Mutating an antibody against a Magnetospirillum STAS domain

The target is a STAS domain-containing protein from Magnetospirillum: MDGGIVICLTGRVDYAAVGSFTSIIETAQELSPKRLLVDMTQVSGIDSVGFGLMIMLREALPTAQIVLSGAEGVAKRLLGLFDASSLFEIRE

The starting binder is an antibody Fv, with heavy and light chains: VH: EVQLLESGGRLVQPGGSLTLSCAASGFDFFVFEMSWLRQAPGKGLEWVSGISAGGGDTYYAASVKGRFTISRDNSKNTLYLQMNSLTADDTAVYYCAKAIAIEIGGYILYYWGQGTLVTVSS VL: DIQMTQSPSTLSASVGDRVNITCRASQSISNNLAWYQQKPGKAPKFLMYKASNLATGVPSRFSGSGSGTEFTLTISSLQPDDFATYYCQHYNSSPTTFGQGTKVEIK

Here is the predicted structure of the unmutated complex.
């Protein structure tokens, strides 16, 4: 496994996370990683707007492997509901 | 535009204490881990301390552990370094840096501030 | 702790020269190595990681190679903006450490 860069999300992934996703996208585009690990262990919830931001990240890095790691509870269930595995690699 | 601005460096006597600040702008501060590094005059770079994005995990070089405390206030976009029991060996320019974690547990220092000079001298 | 040793300590070169800077680790660090550039009075600037992965905006004349214990930073055709001190950094284990630096000076 090639070591990738790690970005952490904290709190709710909803409309308020626009700044976070903008910062993640800018950083990832500057570093040009083959792999981006998004650490979701501190994520408390996701809504449909928040998942839209995750799609924006997917689209901004079309050649990178994007791994969603460590989502628990409600966040994990919502990733399932949104069919996140169709766009991302999901890791416990 | 990413900016990191350190402040608080000054002349301090041995045994003294000092708090450094680093003001961050141009990015979402709480998403990223942060580090302090230092460079003694005419010498190379040394990693000093690191802190997780949420502030819950802190790490220290052996040379400063027990004497220095890293902290962050994500509501103010500010990183801090409290330095106690200072010695001449702590004389350096101190940099804050936006750190990017690598899956194997290491860090790269992607963006650096301008630095602030701490001088510990009798 | 892993020690990082750079050579040479100082290198004199002219614009247009090919420059090689070597970094050696005291034990294997795989490809977990980054390079930084620092000009006098300025903070270090990140150049690349994973030994050879250039950051966006770093000129293509910079390249990196190596794995294990020996690594090289190459500037294929030195430009006036490239006169600086270069540092390698390992991030293979805690604590991260830097080489002592290589100063590239105008000849």
């Amino acid at each position: 496994m090639d070591g990738g860069i790690v970005i952490c999300l904290t709190g709710r992934v909803d409309y308020a996370a626009v700044g976070s996703f903008t910062s993640i996208i800018e950083t990832a585009q500057e570093l040009s990683p083959k792999r981006l690990l998004v650490d979701m262990t501190q994520v408390s919830g996701i809504d449909s707007v928040g998942f839209g931001l995750m799609i924006m990240l997917r689209e901004a890095l079309p050649t990178a492997q994007i791994v969603l790691s460590g989502a628990e509870g409600v966040a994990k269930r919502l990733l399932g509901l949104f069919d996140a595995s169709s766009l991302f690699e999901i890791r416990e | 535009e990413v900016q990191l601005l350190e402040s608080g460096g000054r002349l301090v006597q041995p045994g003294g204490s000092l708090t450094l600040s680093c003001a961050a702008s141009g990015f979402d501060f709480f998403v990223f881990e942060m580090s302090w590094l230092r460079q003694a005059p005419g010498k190379g770079l040394e990693w000093v301390s690191g802190i997780s994005a949420g502030g819950g995990d802190t790490y220290y070089a052996a040379s400063v552990k027990g004497r220095f405390t890293i902290s962050r206030d994500n509501s103010k976009n500010t990183l801090y370094l409290q330095m106690n029991s200072l010695t001449a060996d702590d004389t350096a320019v101190y940099y804050c840096a936006k750190a990017i974690a690598i899956e194997i547990g290491g860090y790269i220092l992607y963006y650096w501030g301008q630095g602030t000079l701490v001088t510990v001298s009798s | 702790d892993i020690q990082m040793t750079q050579s040479p300590s100082t290198l004199s070169a002219s614009v247009g020269d090919r420059v090689n800077i070597t970094c050696r680790a005291s034990q294997s660090i795989s490809n977990n190595l980054a390079w930084y550039q620092q000009k006098p009075g300025k903070a270090p600037k990140f150049l690349m990681y994973k030994a050879s992965n250039l950051a966006t905006g770093v000129p293509s004349r910079f390249s990196g190679s190596g794995s294990g214990t020996e690594f090289t930073l190459t500037i294929s055709s030195l430009q006036p903006d490239d006169f600086a001190t270069y540092y390698c950094q390992h991030y293979n284990s805690s604590p991260t450490t830097f080489g002592q630096g290589t100063k590239v000076e105008i000849k």

The site combines the target's first strand, G4 to I7, with a helix running through S20 to L31 and the nearby S32 to R35. Numbering is sequential along each chain, rather than by an antibody convention. All structures here are models, and every verdict on binding is computed, not measured. Each mutant is compared with its parent, the best design so far.

Heavy V31 rests against target S20 and I24. Heavy E103 pairs backbones with target G4, touches V6 and L37, and forms salt bridges with R35 and R91. Does changing V to R at position 31 and E to A at position 103 tighten binding?

Prediction: No, binding is far weaker, and the parent stays. The model cannot place this mutant reliably. Alanine cannot form salt bridges and arginine may crowd the helix, but either could be responsible.

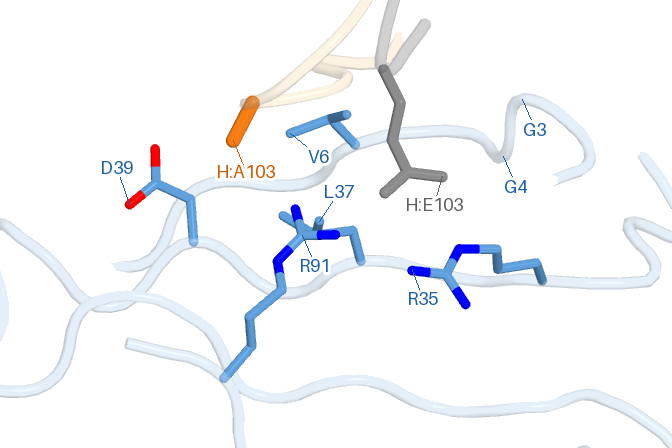
Heavy E to A at position 103, overlaid on the parent's pose near target G4, R35 and R91, with the old side chain gray, the new one orange and the target blue. Only one of the repeated predictions is pictured each time, with dashes for its possible hydrogen bonds; the text counts only contacts that most of the models share.

Heavy I100 touches target I5, T27 and L31, while heavy A101 pairs backbones with target V6. Do I to S at position 100 and A to M at position 101 make a stronger or weaker binder?

Prediction: Much weaker, so both are dropped. No dependable pose emerges. Serine probably covers the greasy patch poorly, and methionine may not fit beside the strand.

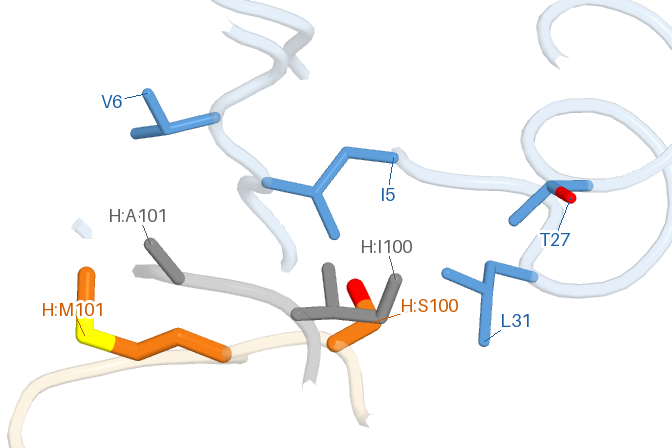
Heavy I to S at position 100 and A to M at position 101, near target I5, V6, T27 and L31.

Heavy I102 lies against target G3 and I5, next to the salt-bridging heavy E103. With I to V at position 102 and E to A at position 103, is binding better or worse?

Prediction: Far worse than the parent, which stands. The pose is again uncertain. Since isoleucine to valine is a modest change, suspicion falls on the missing acid, though this pair cannot prove it.

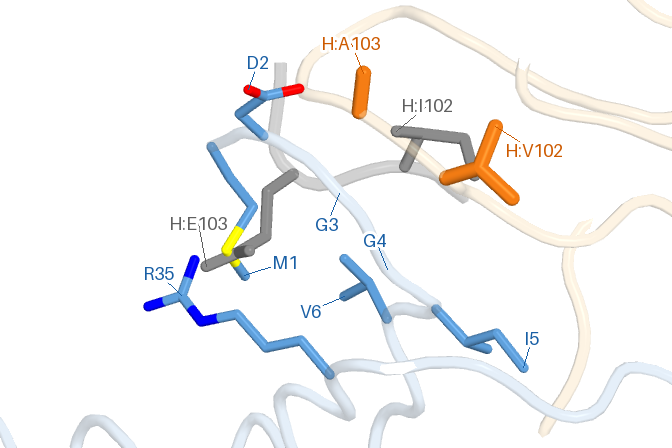
Heavy I to V at position 102 and E to A at position 103, near target G3, G4, I5 and R35.

Heavy D28 touches target G19 and hydrogen-bonds to S20 and S23, while light L54 grazes target L31. Is the interaction reinforced by heavy D to I at position 28 with light L to R at position 54?

Prediction: No, it is likely badly undermined, and neither is kept. Without a trustworthy pose, the contacts cannot say which mutation does the damage.

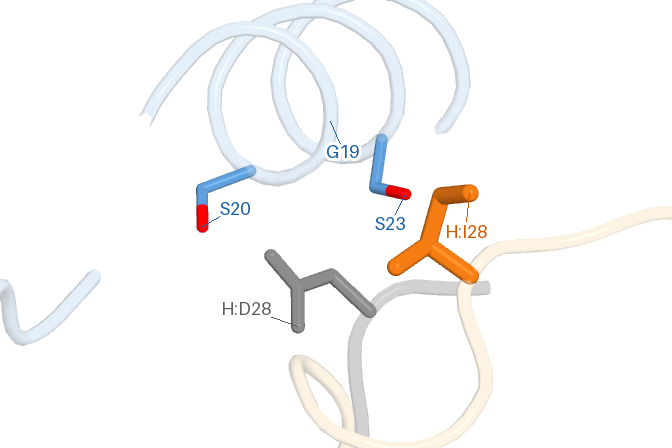
Heavy D to I at position 28, near target G19, S20 and S23.

Heavy K98 hydrogen-bonds to target T27, along the helix from heavy D28 and its serine partners. Do D to G at position 28 and K to Q at position 98 improve recognition?

Prediction: Yes, recognition improves, and this mutant becomes the parent. Heavy G28 keeps only the backbone bond to target S23, heavy Q98 just brushes T27, and heavy Y111 gains a hydrogen bond to target E30. Shedding charges that are costly to bury may help, but neither mutation can be credited alone.

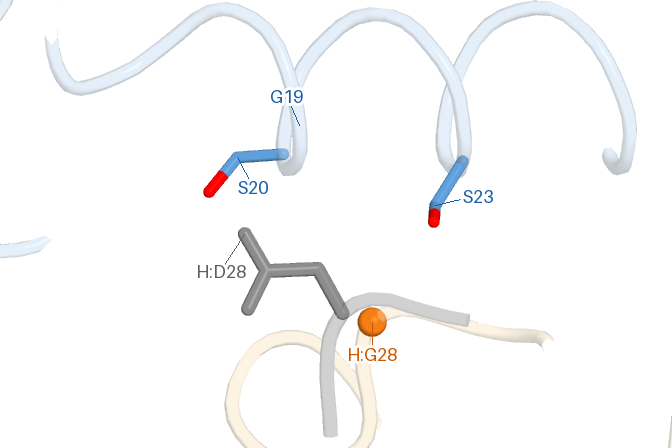
Heavy D to G at position 28, beside target G19, S20 and S23.

Light K50 makes only glancing contact with target D2 and G3. How does K to Y at position 50 compare with the parent?

Prediction: It probably outperforms the parent, and takes its place. The tyrosine lies against target G3 and G4 and hydrogen-bonds to the G4 backbone, although heavy I102 loosens its hold on G3 and I5. Glycines leave their backbone exposed, which plausibly suits a flat ring with a hydroxyl.

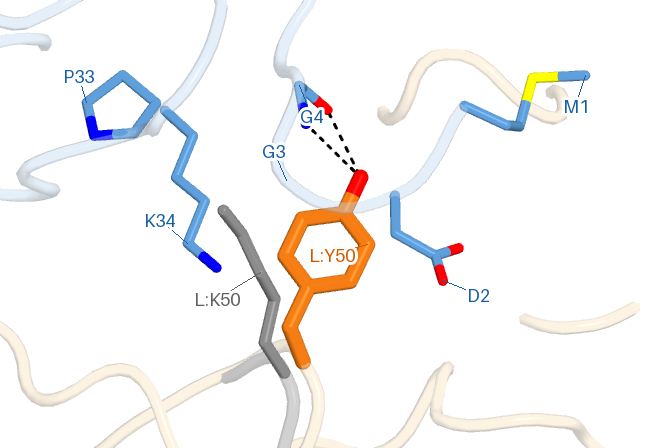
Light K to Y at position 50, near target D2, G3 and G4.

Heavy Y110 and Y111 both hydrogen-bond to target E30, and Y110 also covers L31. Do Y to W at position 110 and Y to K at position 111 tighten binding?

Prediction: No, binding is essentially unchanged, so the parent stays. Tryptophan still covers target E30 and L31, but lysine hardly reaches E30 and the hydrogen bonds disappear. The larger ring may compensate, or those bonds may be worth little.

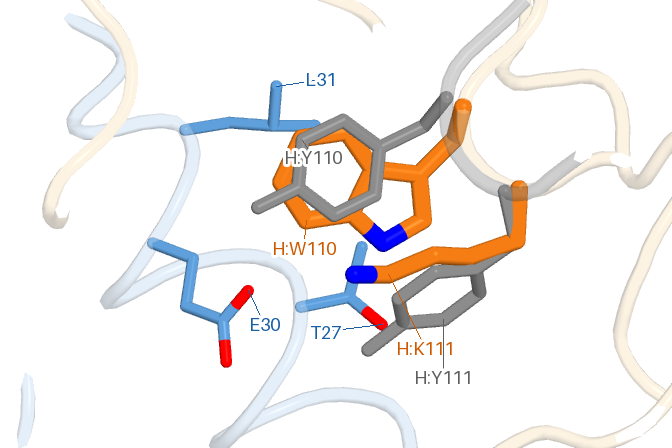
Heavy Y to W at position 110 and Y to K at position 111, near target T27, E30 and L31.

Heavy E103 still holds the backbone of target G4 and the charges of R35 and R91. Does E to I at position 103, on its own, make a stronger or weaker binder?

Prediction: Much weaker, and it is dropped. Isoleucine only skims target V6, losing the salt bridges and the backbone pairing, and light Y50 loses its bond to G4 too. This single mutation suggests that the acid anchors the loop against the strand.

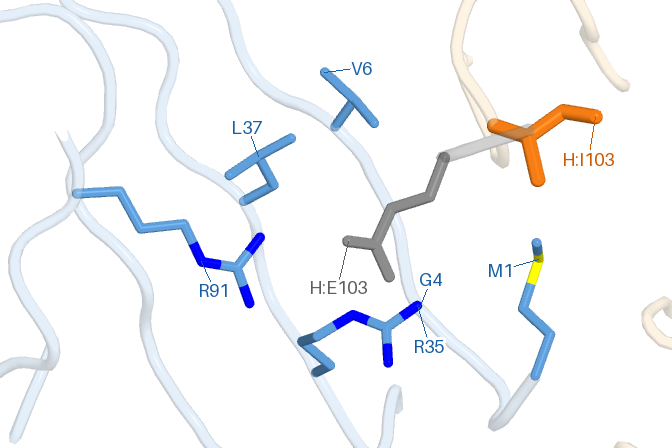
Heavy E to I at position 103, near target G4, V6, R35 and R91.

On the heavy chain, I100 covers target I5 and L31, I102 grazes the strand, E103 engages G4 and both arginines, and Y110 meets E30 and L31. Is binding better or worse with I to V at position 100, I to T at position 102, E to D at position 103 and Y to H at position 110?

Prediction: Better than the parent, so all four carry forward. Valine and threonine keep their predecessors' contacts. Aspartate gives up target R91 but retains R35 and adds a hydrogen bond to the G4 backbone. Histidine keeps the E30 bond and also touches T27, to which heavy Q98 now hydrogen-bonds. Smaller side chains may let the loop sit more snugly, though the credit belongs to the group.

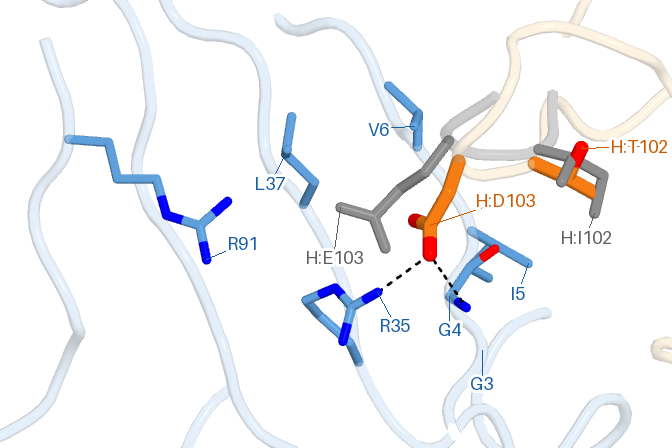
Heavy E to D at position 103 and I to T at position 102, near target G4, I5, V6 and R35.

Light Y49, a framework residue, leans on target I5 and L31 and hydrogen-bonds to the L31 backbone. Is the interaction reinforced by Y to I at position 49?

Prediction: No, it is likely undermined, and the tyrosine stays. Isoleucine scarcely meets either residue. Being hydrophobic seems insufficient without the ring's reach and its hydroxyl.

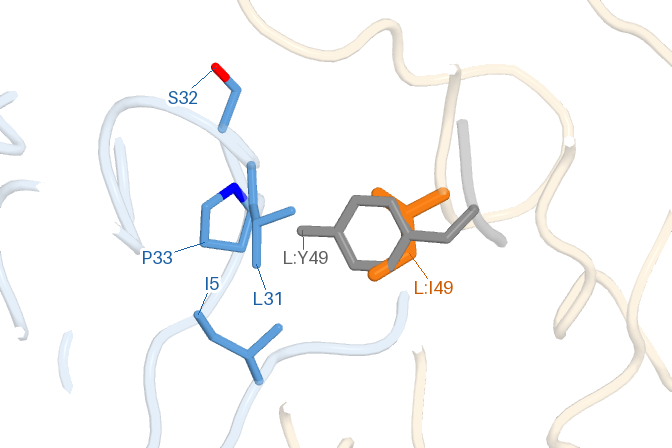
Light Y to I at position 49, near target I5 and L31.

Heavy G28 bonds to target S23 through its backbone, and light N53 now bonds to the backbone of target S32. Do heavy G to T at position 28 and light N to H at position 53 improve recognition?

Prediction: No, recognition is about the same, and the parent remains. Threonine touches target G19 and S20 and adds hydrogen bonds to G19 and S23. Histidine keeps the S32 bond and reaches K34. These extra contacts may simply replace ones with water.

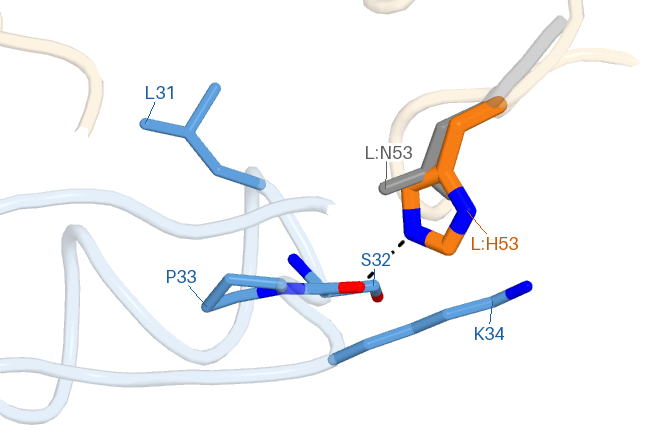
Light N to H at position 53, near target S32 and K34.

Light Y49 still sits on target I5 and L31, while light S52 has no lasting target contact. How do Y to V at position 49 and S to R at position 52 compare with the parent?

Prediction: The mutant probably underperforms, and is set aside. Valine only brushes target L31, and arginine finds no steady partner. Heavy Y111 also lets go of target E30, and light Y50 loses its G4 bond. Given the isoleucine result, the missing tyrosine is the likelier cause.

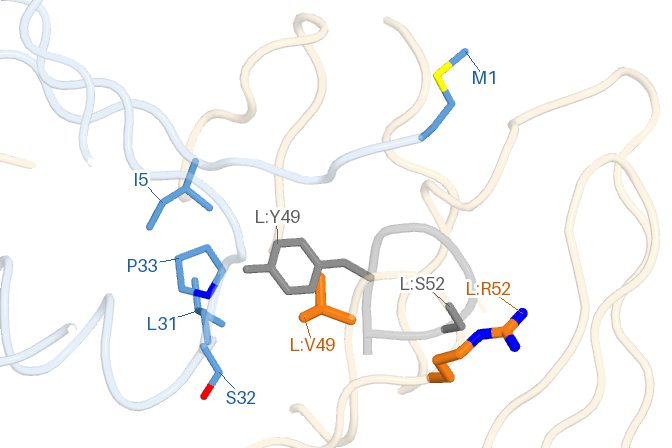
Light Y to V at position 49 and S to R at position 52, near target I5, L31 and S32.

Heavy T102 grazes the target strand, heavy D103 holds G4 and R35, heavy Y111 bonds to E30, and light A55 sits just by E30. Is binding tighter with heavy T to Y at position 102, D to Q at position 103 and Y to I at position 111, plus light A to D at position 55?

Prediction: No, it is far weaker, and none is kept. Tyrosine gains contact with target G3 to I5, but glutamine reduces the R35 salt bridge to a hydrogen bond. Isoleucine loses E30, and the new aspartate puts a like charge beside it. Lost attraction and added repulsion plausibly combine.

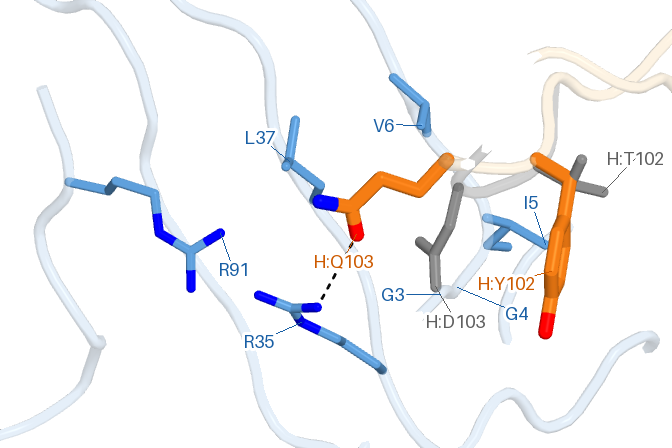
Heavy D to Q at position 103 and T to Y at position 102, near target G3, G4, I5 and R35.

Heavy F27 lightly touches target S23. Does F to W at position 27 make a stronger or weaker binder?

Prediction: Neither; it is comparable, so the parent stays. Tryptophan meets target G19, and its backbone bonds to S23. This edge of the site seems to offer little reward for a larger ring.

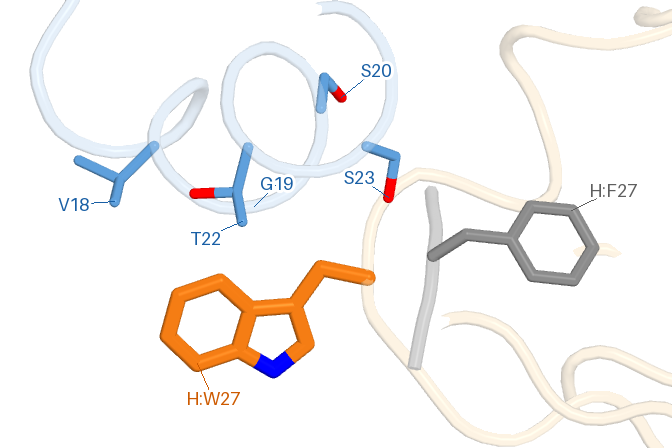
Heavy F to W at position 27, near target G19 and S23, with the parent overlaid on the mutant's pose.

Light T56 rests on target E30, pairs backbones with it, and hydrogen-bonds to Q29 and S32. Is binding better or worse with T to V at position 56?

Prediction: About the same, and threonine stays. Valine loses the bonds to target Q29 and S32 but keeps the E30 contacts, suggesting that shape and backbone matter more here than the hydroxyl.

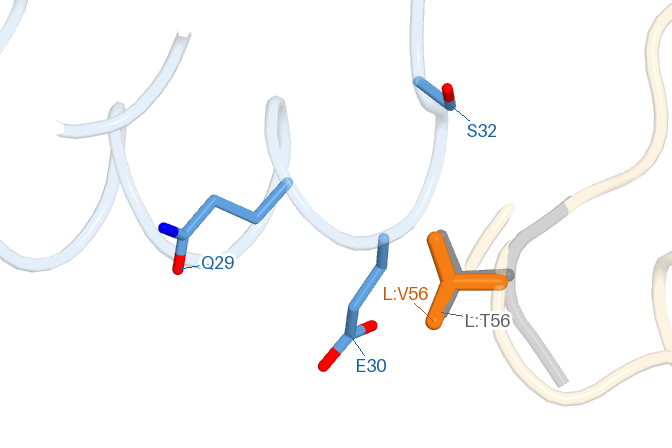
Light T to V at position 56, near target Q29, E30 and S32.

The best design carries heavy G28, Q98, V100, T102, D103 and H110 with light Y50. It has a confidently modeled interface and is predicted to bind far better than the start: VH: EVQLLESGGRLVQPGGSLTLSCAASGFGFFVFEMSWLRQAPGKGLEWVSGISAGGGDTYYAASVKGRFTISRDNSKNTLYLQMNSLTADDTAVYYCAQAVATDIGGYILHYWGQGTLVTVSS VL: DIQMTQSPSTLSASVGDRVNITCRASQSISNNLAWYQQKPGKAPKFLMYYASNLATGVPSRFSGSGSGTEFTLTISSLQPDDFATYYCQHYNSSPTTFGQGTKVEIK

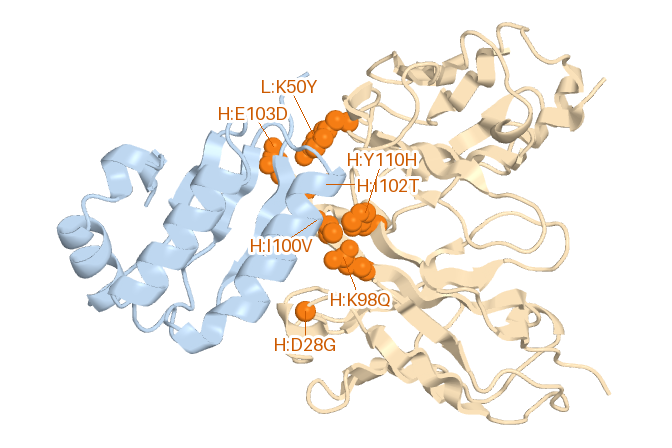
The final complex, with the target pale blue, the binder pale orange and side chains that differ from the start as orange spheres.

What does this target want? The predictions favor an acid at heavy 103, facing target R35, with the loop's backbone paired to G4 and V6. They favor tyrosine at light 50 over target G3 and G4, and tyrosine at light 49 against I5 and L31. That hydrophobic patch also takes a branched, nonpolar side chain at heavy 100, while heavy V31 and F32 cover the helix and a ring at heavy 110 meets E30 and L31.

The predictions argue against neutral residues at heavy 103 and aliphatic ones at light 49 and, less certainly, against a small polar residue at heavy 100 or a negative charge beside target E30. Around heavy 27 and 28 and light 53 and 56, adding or removing hydrogen bonds need not change predicted binding.